Tuning a minibinder against a DUF427 domain-containing protein

The surface covered on this target, a bacterial DUF427 domain-containing protein, consisted of an exposed strand edge and the loops around it, with aromatic rings and a proline flanked by arginines. The binder was a minibinder of 90 residues. All structures and outcomes here came from computation, and none was measured in the lab.

Target sequence: MREPGPSHPITITPHPTPVRVRLGGRIVAETRRALKLCEAGYDPVLYLPREDVAADALGPNPKRTFCPYKGEAFYFDLTAGSATREAAAWSYENPFPAVARIRGHVAFYPDRVDAIEA

Starting binder: GELEKKREEAKEKLKKIVDDFLERKEKGEGPSDEELFEEVEKLFKDLGLEIVPNPEALKHPPPQGPHMDFSEDSITLFFNGRTITPKLKQ

Predicted complex (target, then binder):
Amino acid sequence: MREPGPSHPITITPHPTPVRVRLGGRIVAETRRALKLCEAGYDPVLYLPREDVAADALGPNPKRTFCPYKGEAFYFDLTAGSATREAAAWSYENPFPAVARIRGHVAFYPDRVDAIEA
Amino acid sequence: GELEKKREEAKEKLKKIVDDFLERKEKGEGPSDEELFEEVEKLFKDLGLEIVPNPEALKHPPPQGPHMDFSEDSITLFFNGRTITPKLKQ
Repeated sequence: MREPGPSHPITITPHPTPVRVRLGGRIVAETRRALKLCEAGYDPVLYLPREDVAADALGPNPKRTFCPYKGEAFYFDLTAGSATREAAAWSYENPFPAVARIRGHVAFYPDRVDAIEA
Repeated sequence: GELEKKREEAKEKLKKIVDDFLERKEKGEGPSDEELFEEVEKLFKDLGLEIVPNPEALKHPPPQGPHMDFSEDSITLFFNGRTITPKLKQ
């Protein structure tokens, strides 16, 4: 476990506007409580509360990745209508303490959904 | 089996190599990204694993930052736009 710091900063702040995720002609997630995670020089990522993601849109996926700063990521397939996108979303189920706020939240790959409107 | 044991050993050693590299960088020491990938390549070769292209990893990179993909059939380090992947199946 590595701590964020000047060489690898991580910030988590509330995202002030509604966020919608669309797939297959459907809104698969919608929230006013997204968190914006900024990490070093990378593009920001929106993390949406899992309760605001349509439960029937998430399927389990065996993919696992490990980030030294955030912990183990768990992956989900997304299904809406006839569309299925493998490993299109992820969640840190047991995030490291420095990023504990993203527990219970789901993030989406922009290129594996039809749109992320924020 | 034997391949499964090699996979678990590679996973553990890869995590340590990356952690040591990041710690040295944070201390202002000068290991380069090239040194990291050379050390990881040596790890895989010392375990008898062949390095193979993995163009799919670059099409759908991990969310951000340094990541290690430990999916059932994959051990891939992704760092600064580079990847390295051993062949895990015979």

Each round was built on the baseline, meaning the best design up to that point, and compared with it. Target residues are marked as such, and all others belong to the binder.

Round 1 combined Asn54Asp, His60Asn, Thr83Phe and Ile84Leu. Only His60, in the third helix, had a steady partner, resting against target Arg112 and hydrogen bonding to it. The variant was predicted to bind worse. Asn60 stayed against the arginine without that bond, and Glu26 lost its hydrogen bond to target Tyr69. New backbone bonds, from Asn60 to target Lys63 and from Lys59 to target Arg112, apparently did not compensate, though no single substitution could be blamed.

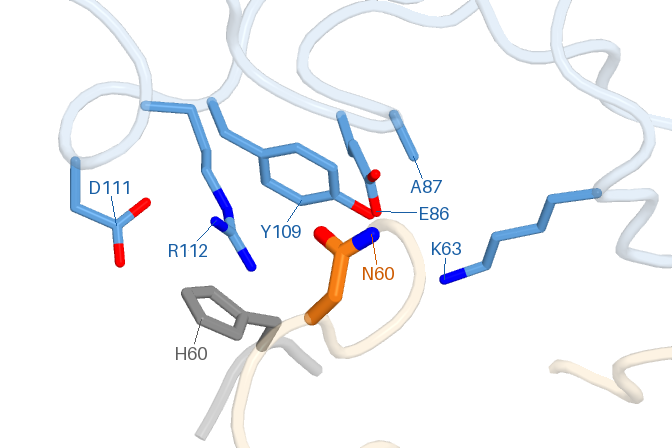
His60Asn near target Lys63, Tyr109 and Arg112, with the old side chain in gray, the new one in orange and target residues in blue. Here and below, any dashes link polar atoms that lie close in one sampled model; some don't hold up in repeat predictions, and the text doesn't count them.

Round 2 made Pro63Ser and Gly65Tyr in a binder loop, where Pro63 lay against target Trp90 and Gly65 grazed target Glu39 and Tyr42. Predicted binding was weaker, and the binder could not be placed reliably. Proline restricts a backbone while glycine permits unusual turns, so replacing both may have changed the loop's shape.

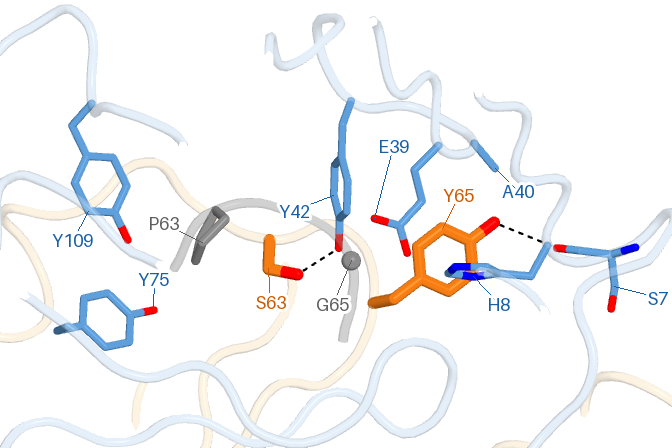
Gly65Tyr and Pro63Ser with target Glu39, Tyr42 and Tyr109.

Round 3 paired Leu22Tyr with Ser71Ala. Leu22, in the first helix, sat against target Arg2, Pro68 and Tyr69, while Ser71, in the first strand, brushed target Lys63 and Arg64. The pair was predicted to bind worse. Tyr22 still reached target Arg2 and Tyr69, but neither it nor Met68 now rested on target Pro68, and Ala71 had no steady partner. The larger ring may have fitted poorly, although the serine's removal could also have contributed.

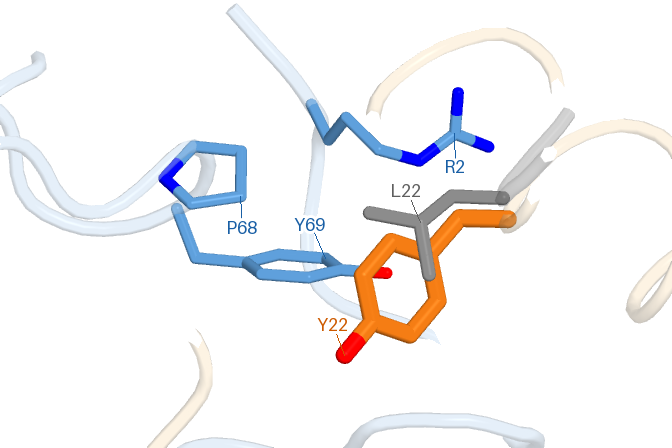
Leu22Tyr beside target Arg2, Pro68 and Tyr69.

Round 4 tried Glu26Lys and Asp69Ile. Glu26, in the first helix, formed a salt bridge with target Arg2 and a hydrogen bond with target Tyr69, and Asp69, in the first strand, lay against target Thr65. Predicted binding was far weaker, with no dependable model of the complex. A lysine facing an arginine would turn attraction into repulsion, a plausible cause, but the two losses of negative charge were not separated.

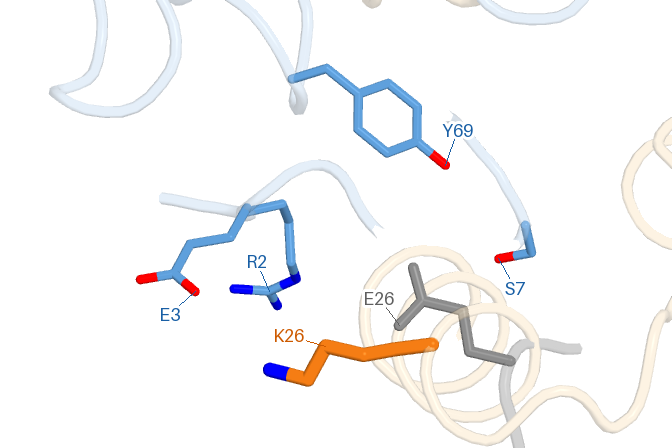
Glu26Lys with target Arg2, Glu3, Ser7 and Tyr69.

Round 5 made Asp69Leu alone, replacing the aspartate next to target Thr65. It was predicted to bind worse. Leu69 leaned on target Lys63 instead, and along the strand Pro66 lost contact with target Tyr69 and Met68 with target Pro68. A short acidic side chain probably suited this polar, positively charged stretch better than a hydrophobic one.

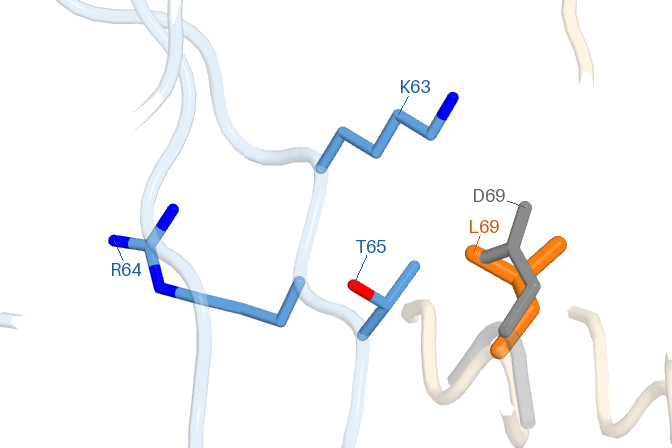
Asp69Leu opposite target Lys63, Arg64 and Thr65.

Round 6 brought together Glu4Lys, His60Lys, Pro61Ile and Met68Phe. Glu4 had no steady contact, His60 bonded to target Arg112, and the Pro61 backbone bonded to target Tyr109. Met68 paired backbone to backbone with target Phe66 and nestled against target Phe66 and Pro68. Predicted binding was weaker, and the binder's position became uncertain. Repulsion between Lys60 and the arginine, or crowding by the rigid Phe68, might have been responsible.

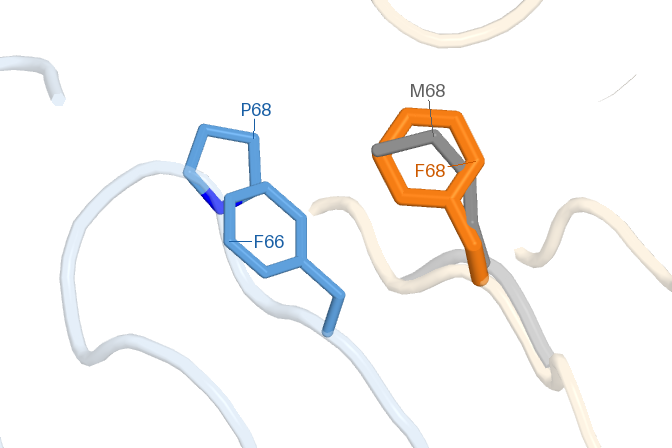
Met68Phe next to target Phe66 and Pro68.

Round 7 was the single substitution His67Asn in the first strand, where the histidine touched target Cys67 and hydrogen bonded to target Tyr92. This design was predicted to bind better and became the baseline. Asn67 kept the cysteine contact and Gln64 gained one with target Glu39, while the bond to target Tyr92 and that from Glu26 to target Tyr69 disappeared. The smaller polar residue perhaps fitted more comfortably, enough to outweigh the lost hydrogen bonds.

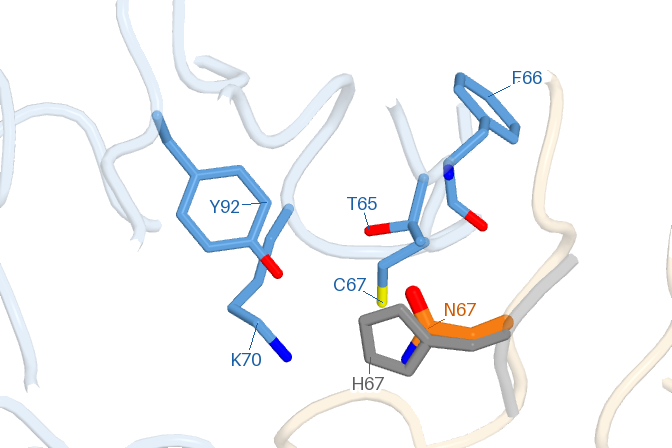
His67Asn among target Thr65, Phe66, Cys67 and Tyr92.

Round 8 introduced Glu26Arg and Asn80Trp. Glu26 still held its salt bridge to target Arg2, and the loop residue Asn80 only skimmed target Tyr42. The variant was predicted to bind far worse and gave no trustworthy placement. As in round 4, a positive charge near the arginine was a likely culprit, though the bulky tryptophan may have interfered too.

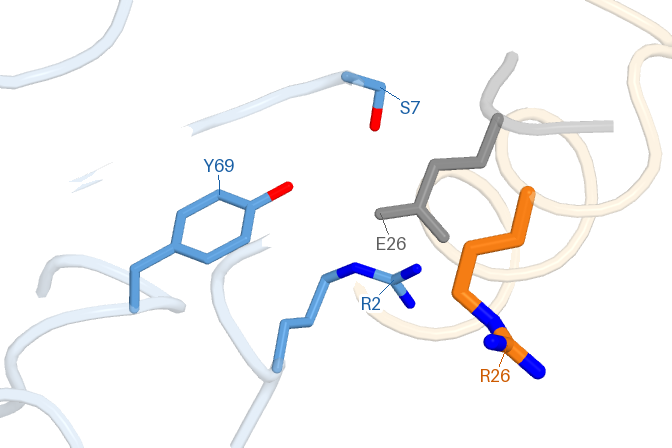
Glu26Arg near target Arg2, Ser7 and Tyr69, with the variant laid onto the earlier design's pose.

Round 9 tested His60Ser, at the histidine that both lay against and bonded to target Arg112. Predicted binding was essentially unchanged, so the baseline stayed. Ser60 kept the hydrogen bond without the ring's broader contact, and Asn80 gained a bond to target Tyr42. This suggested that the ring was dispensable when a small polar group could still bond to the arginine.

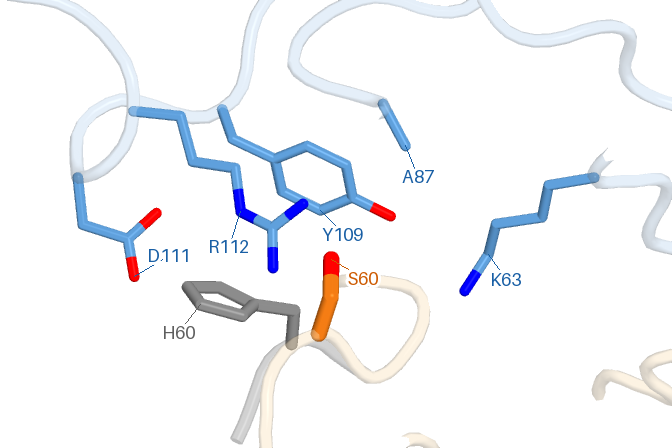
His60Ser with target Tyr109, Asp111 and Arg112.

Round 10 took Ser71Ala by itself. The serine made only glancing contact with target Pro62, Lys63 and Arg64. The design was predicted to bind worse. Ala71 had no lasting contact and nothing else changed, so the contacts explained little, though a hydroxyl may have suited this polar edge. The result also cautioned against blaming round 3 on the tyrosine alone.

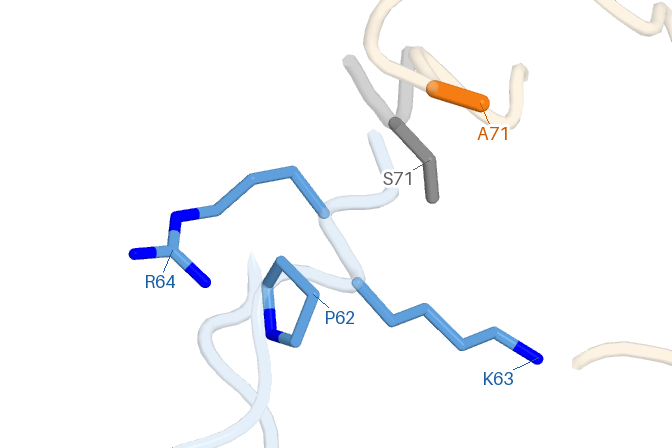
Ser71Ala beside target Pro62, Lys63 and Arg64.

Round 11 made Asp69Phe, again at the residue lying against target Thr65. Predicted binding was weaker. Phe69 touched both target Lys63 and Thr65, Glu26 regained its bond to target Tyr69, and Gln64 traded its contact with target Glu39 for a backbone bond to target Lys70. The added contacts did not help, and as with leucine, removing an acid near basic target residues was the likely cost.

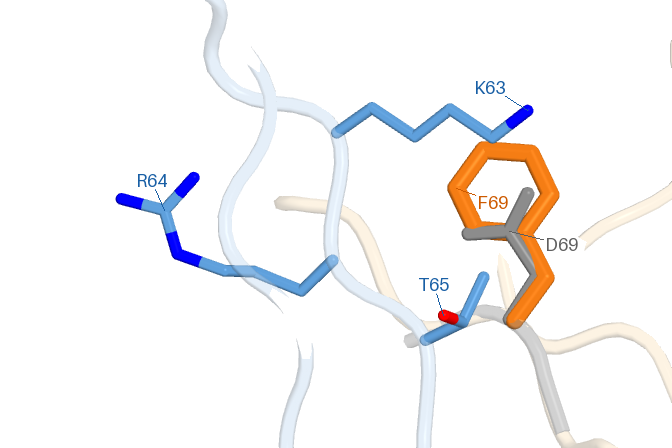
Asp69Phe facing target Lys63, Arg64 and Thr65.

Round 12 combined Gly30Asn, in a loop, with Pro86Ala, in the third strand. Neither original residue had a steady partner on the target. The variant was predicted to bind better, and both substitutions joined His67Asn in the baseline. The new residues made no steady contact either, but Glu26 left its salt bridge with target Arg2 to rest on target Gly5 and bond to the backbone of target Ser7. Altered backbone preferences may have acted indirectly, through either substitution or both.

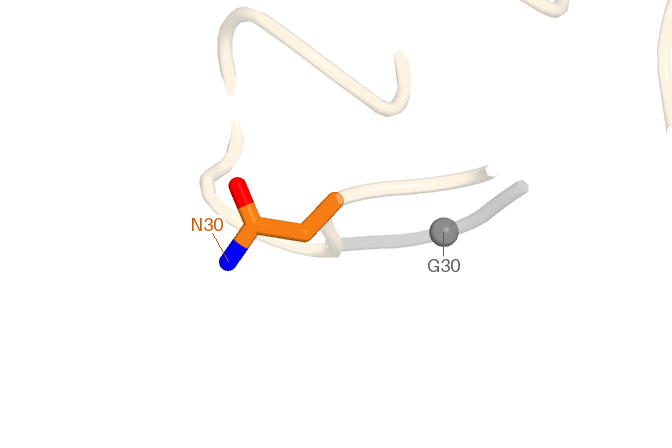
Gly30Asn, with the old binder laid onto the new pose and no target residue close enough to draw.

Round 13 made Phe70Ala in the first strand, where the ring rested against target Phe66. Predicted binding was weaker. Ala70 merely grazed target Arg64, Glu26 returned to target Arg2 at the expense of its newer contacts, and His60 gained a bond to target Asp111. A methyl group probably could not replace the cover that one aromatic ring had given the other.

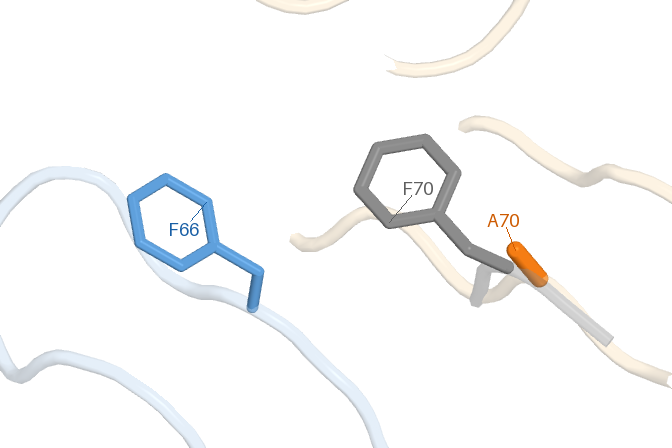
Phe70Ala next to target Phe66.

Round 14 made Lys15Leu, His60Ser, Pro61Ser and Pro66Val. Lys15, in the first helix, lay on target Phe66, His60 engaged target Arg112, Pro61 by now only brushed target Tyr109, and Pro66 sat against target Pro68 and Tyr69. Predicted binding was stronger, and all four entered the baseline. The new residues kept the same partners, with Ser60 holding the arginine through a hydrogen bond alone. Leucine plausibly gave the target's phenylalanine a nonpolar neighbor without an attached charge, and valine generally suits a strand better than proline. Neither was isolated, although His60Ser alone had earlier been neutral.

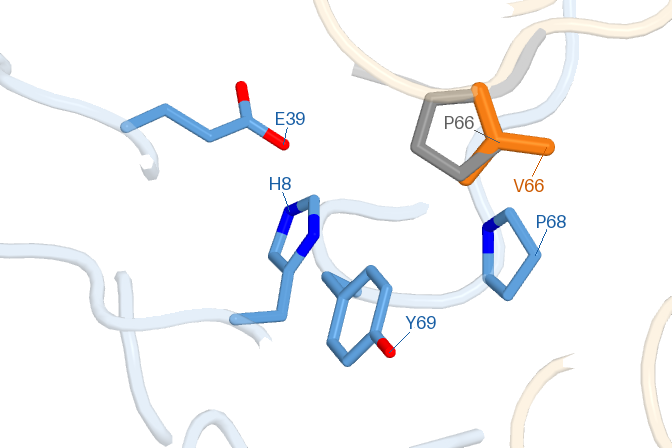
Pro66Val with target His8, Glu39, Pro68 and Tyr69.

Round 15 tried Leu15Arg, Leu22Lys, Lys25Ala and Phe70Asn. Leu15 covered target Phe66, and Leu22 covered target Arg2, Pro68 and Tyr69. Lys25 grazed target Ser7, while Phe70 now touched target Arg64 and Phe66 only lightly. The design was predicted to bind worse. The binder shifted, with Arg15 spreading over target Met1, Phe66, Pro68 and Phe96, Lys22 moving to target Pro4, and Asn70 bonding to the backbone of target Pro62 and Arg64. Val66 lost target Tyr69 and Met68 lost target Pro68. Putting charges on the helix's hydrophobic face probably unseated it.

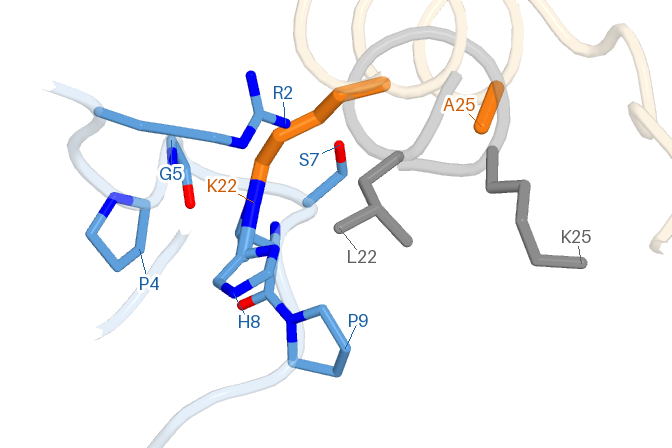
Leu22Lys and Lys25Ala near target Arg2, Pro4 and Ser7, with the old binder laid onto the new pose.

Round 16 restored two starting residues through Val66Pro and Asn67His. Val66 lay against target Pro68 and Tyr69, and Asn67 lightly contacted target Thr65, Phe66, Cys67 and Tyr92. Predicted binding was weaker. Pro66 kept valine's partners and His67 pressed on target Thr65 and Cys67, but Glu23 lost a salt bridge to target Arg2. Together with rounds 7 and 14, this suggested that the valine and asparagine pair seated the strand better.

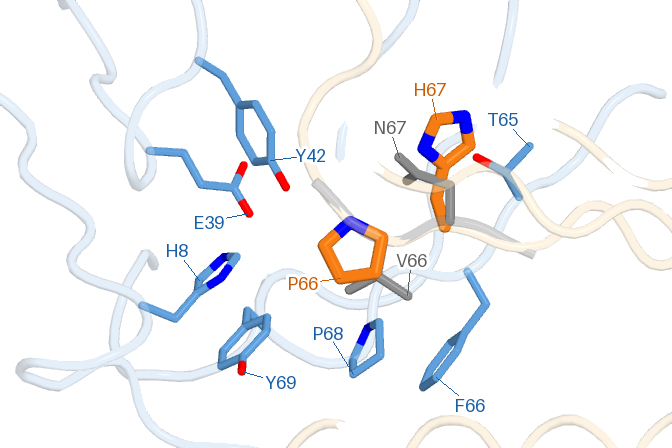
Val66Pro and Asn67His alongside target Thr65, Phe66, Pro68 and Tyr69.

Round 17 paired Leu15His with Glu26Met. Leu15 rested on target Phe66, whereas Glu26 now only skirted target Arg2, Gly5, Pro6 and Ser7. The pair was predicted to bind far worse. His15 still met the phenylalanine and Met26 still grazed target Arg2 and Ser7, so the contacts did not explain the size of the drop. Greater polarity at position 15 and the loss of a negative charge near the arginine could each have mattered.

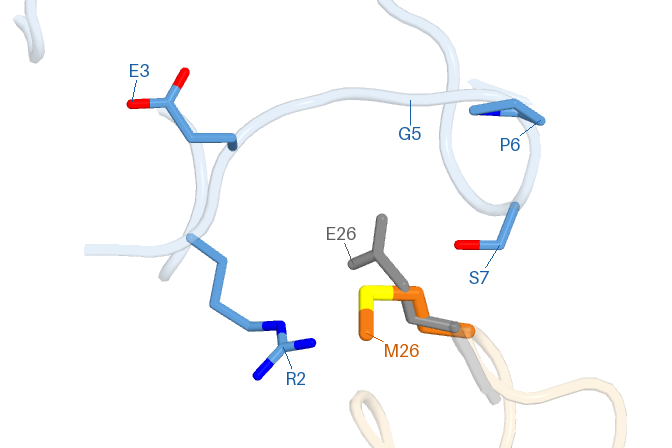
Glu26Met near target Arg2, Gly5, Pro6 and Ser7.

Round 18 combined Leu15Ser, Val18Ala, Asn67His and Asp69His. Leu15 and Asp69 lay against target Phe66 and Thr65 respectively, Val18 brushed target Pro68, and Asn67 loosely met the target strand and target Tyr92. Predicted binding was far weaker, and no reliable arrangement emerged. Shrinking two hydrophobic helix residues while enlarging two strand residues may have disturbed both elements at once.

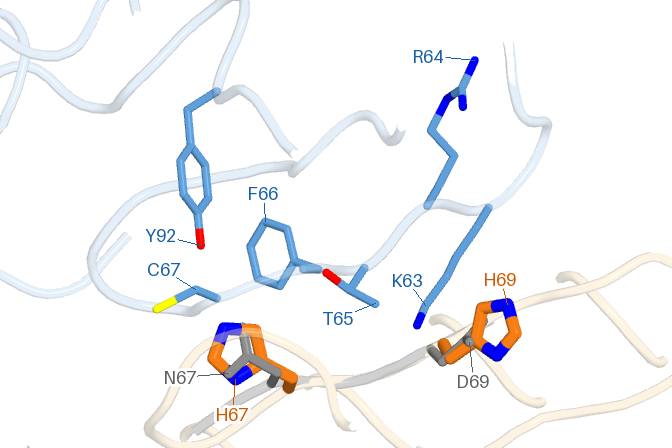
Asn67His and Asp69His with target Lys63, Thr65, Cys67 and Tyr92.

Round 19 made Leu22Met, at the leucine spanning target Arg2, Pro68 and Tyr69. The variant was predicted to bind about as well, and the baseline was kept. Met22 retained only the arginine, but Asp19 settled against target Arg2, and Glu26 touched target Ser7 and bonded to the backbone of target His8. These gains may have offset the losses.

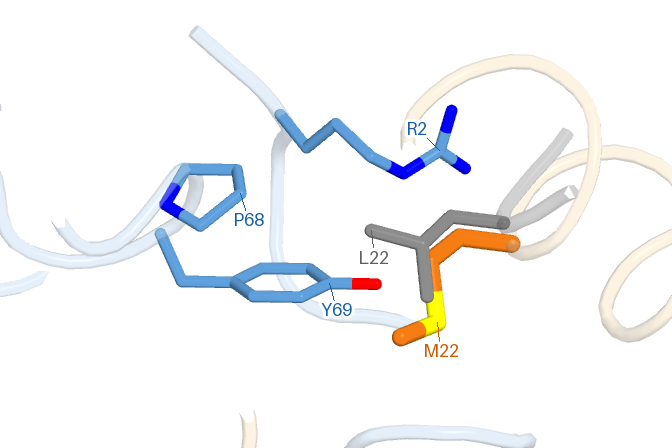
Leu22Met beside target Arg2, Pro68 and Tyr69.

The best design overall came from round 14 and was predicted to bind far better than the start, with a confidently modelled interface. It carried Lys15Leu, Gly30Asn, His60Ser, Pro61Ser, Pro66Val, His67Asn and Pro86Ala.

Final binder: GELEKKREEAKEKLLKIVDDFLERKEKGENPSDEELFEEVEKLFKDLGLEIVPNPEALKSSPPQGVNMDFSEDSITLFFNGRTITAKLKQ

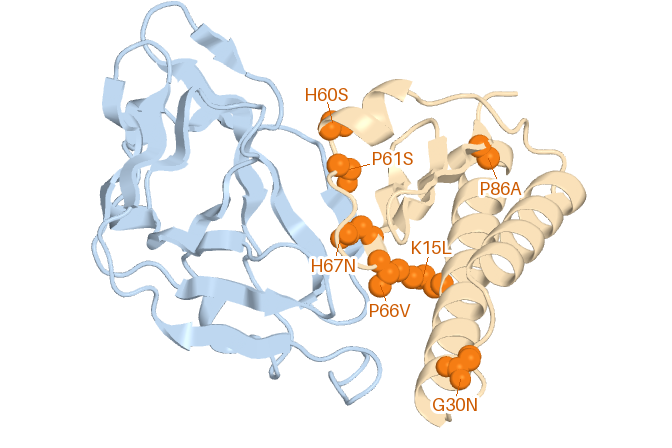
The whole final complex, with the target in pale blue, the binder in pale orange and side chains that differ from the start as orange spheres.

For this target, the predictions favored a binder strand paired through the Met68 backbone with target Phe66, and medium-sized nonpolar side chains (Leu15, Leu22, Val66 and Met68) over target Phe66, Pro68 and Tyr69, with methionine tolerated at 22. Around that center they favored acids near target Arg2, where Asp19 and Glu23 formed salt bridges and Glu26 lay close by. Polar residues held the rim, with Ser60 bonding to target Arg112, Gln64 to the backbone of target Asp43, and Asn80 to target Tyr42. Along the strand, the preferred residues were a compact Asn67, an acidic Asp69, an aromatic Phe70 and a small polar Ser71.

The clearest things to avoid, judging by predictions for single substitutions, were histidine at binder position 67, hydrophobic residues at 69, and alanine at 70 or 71. Combined substitutions argued less directly against positive charge at 26, polar or charged replacements for Leu15 and Leu22, and changes to the loop's Pro63 and Gly65.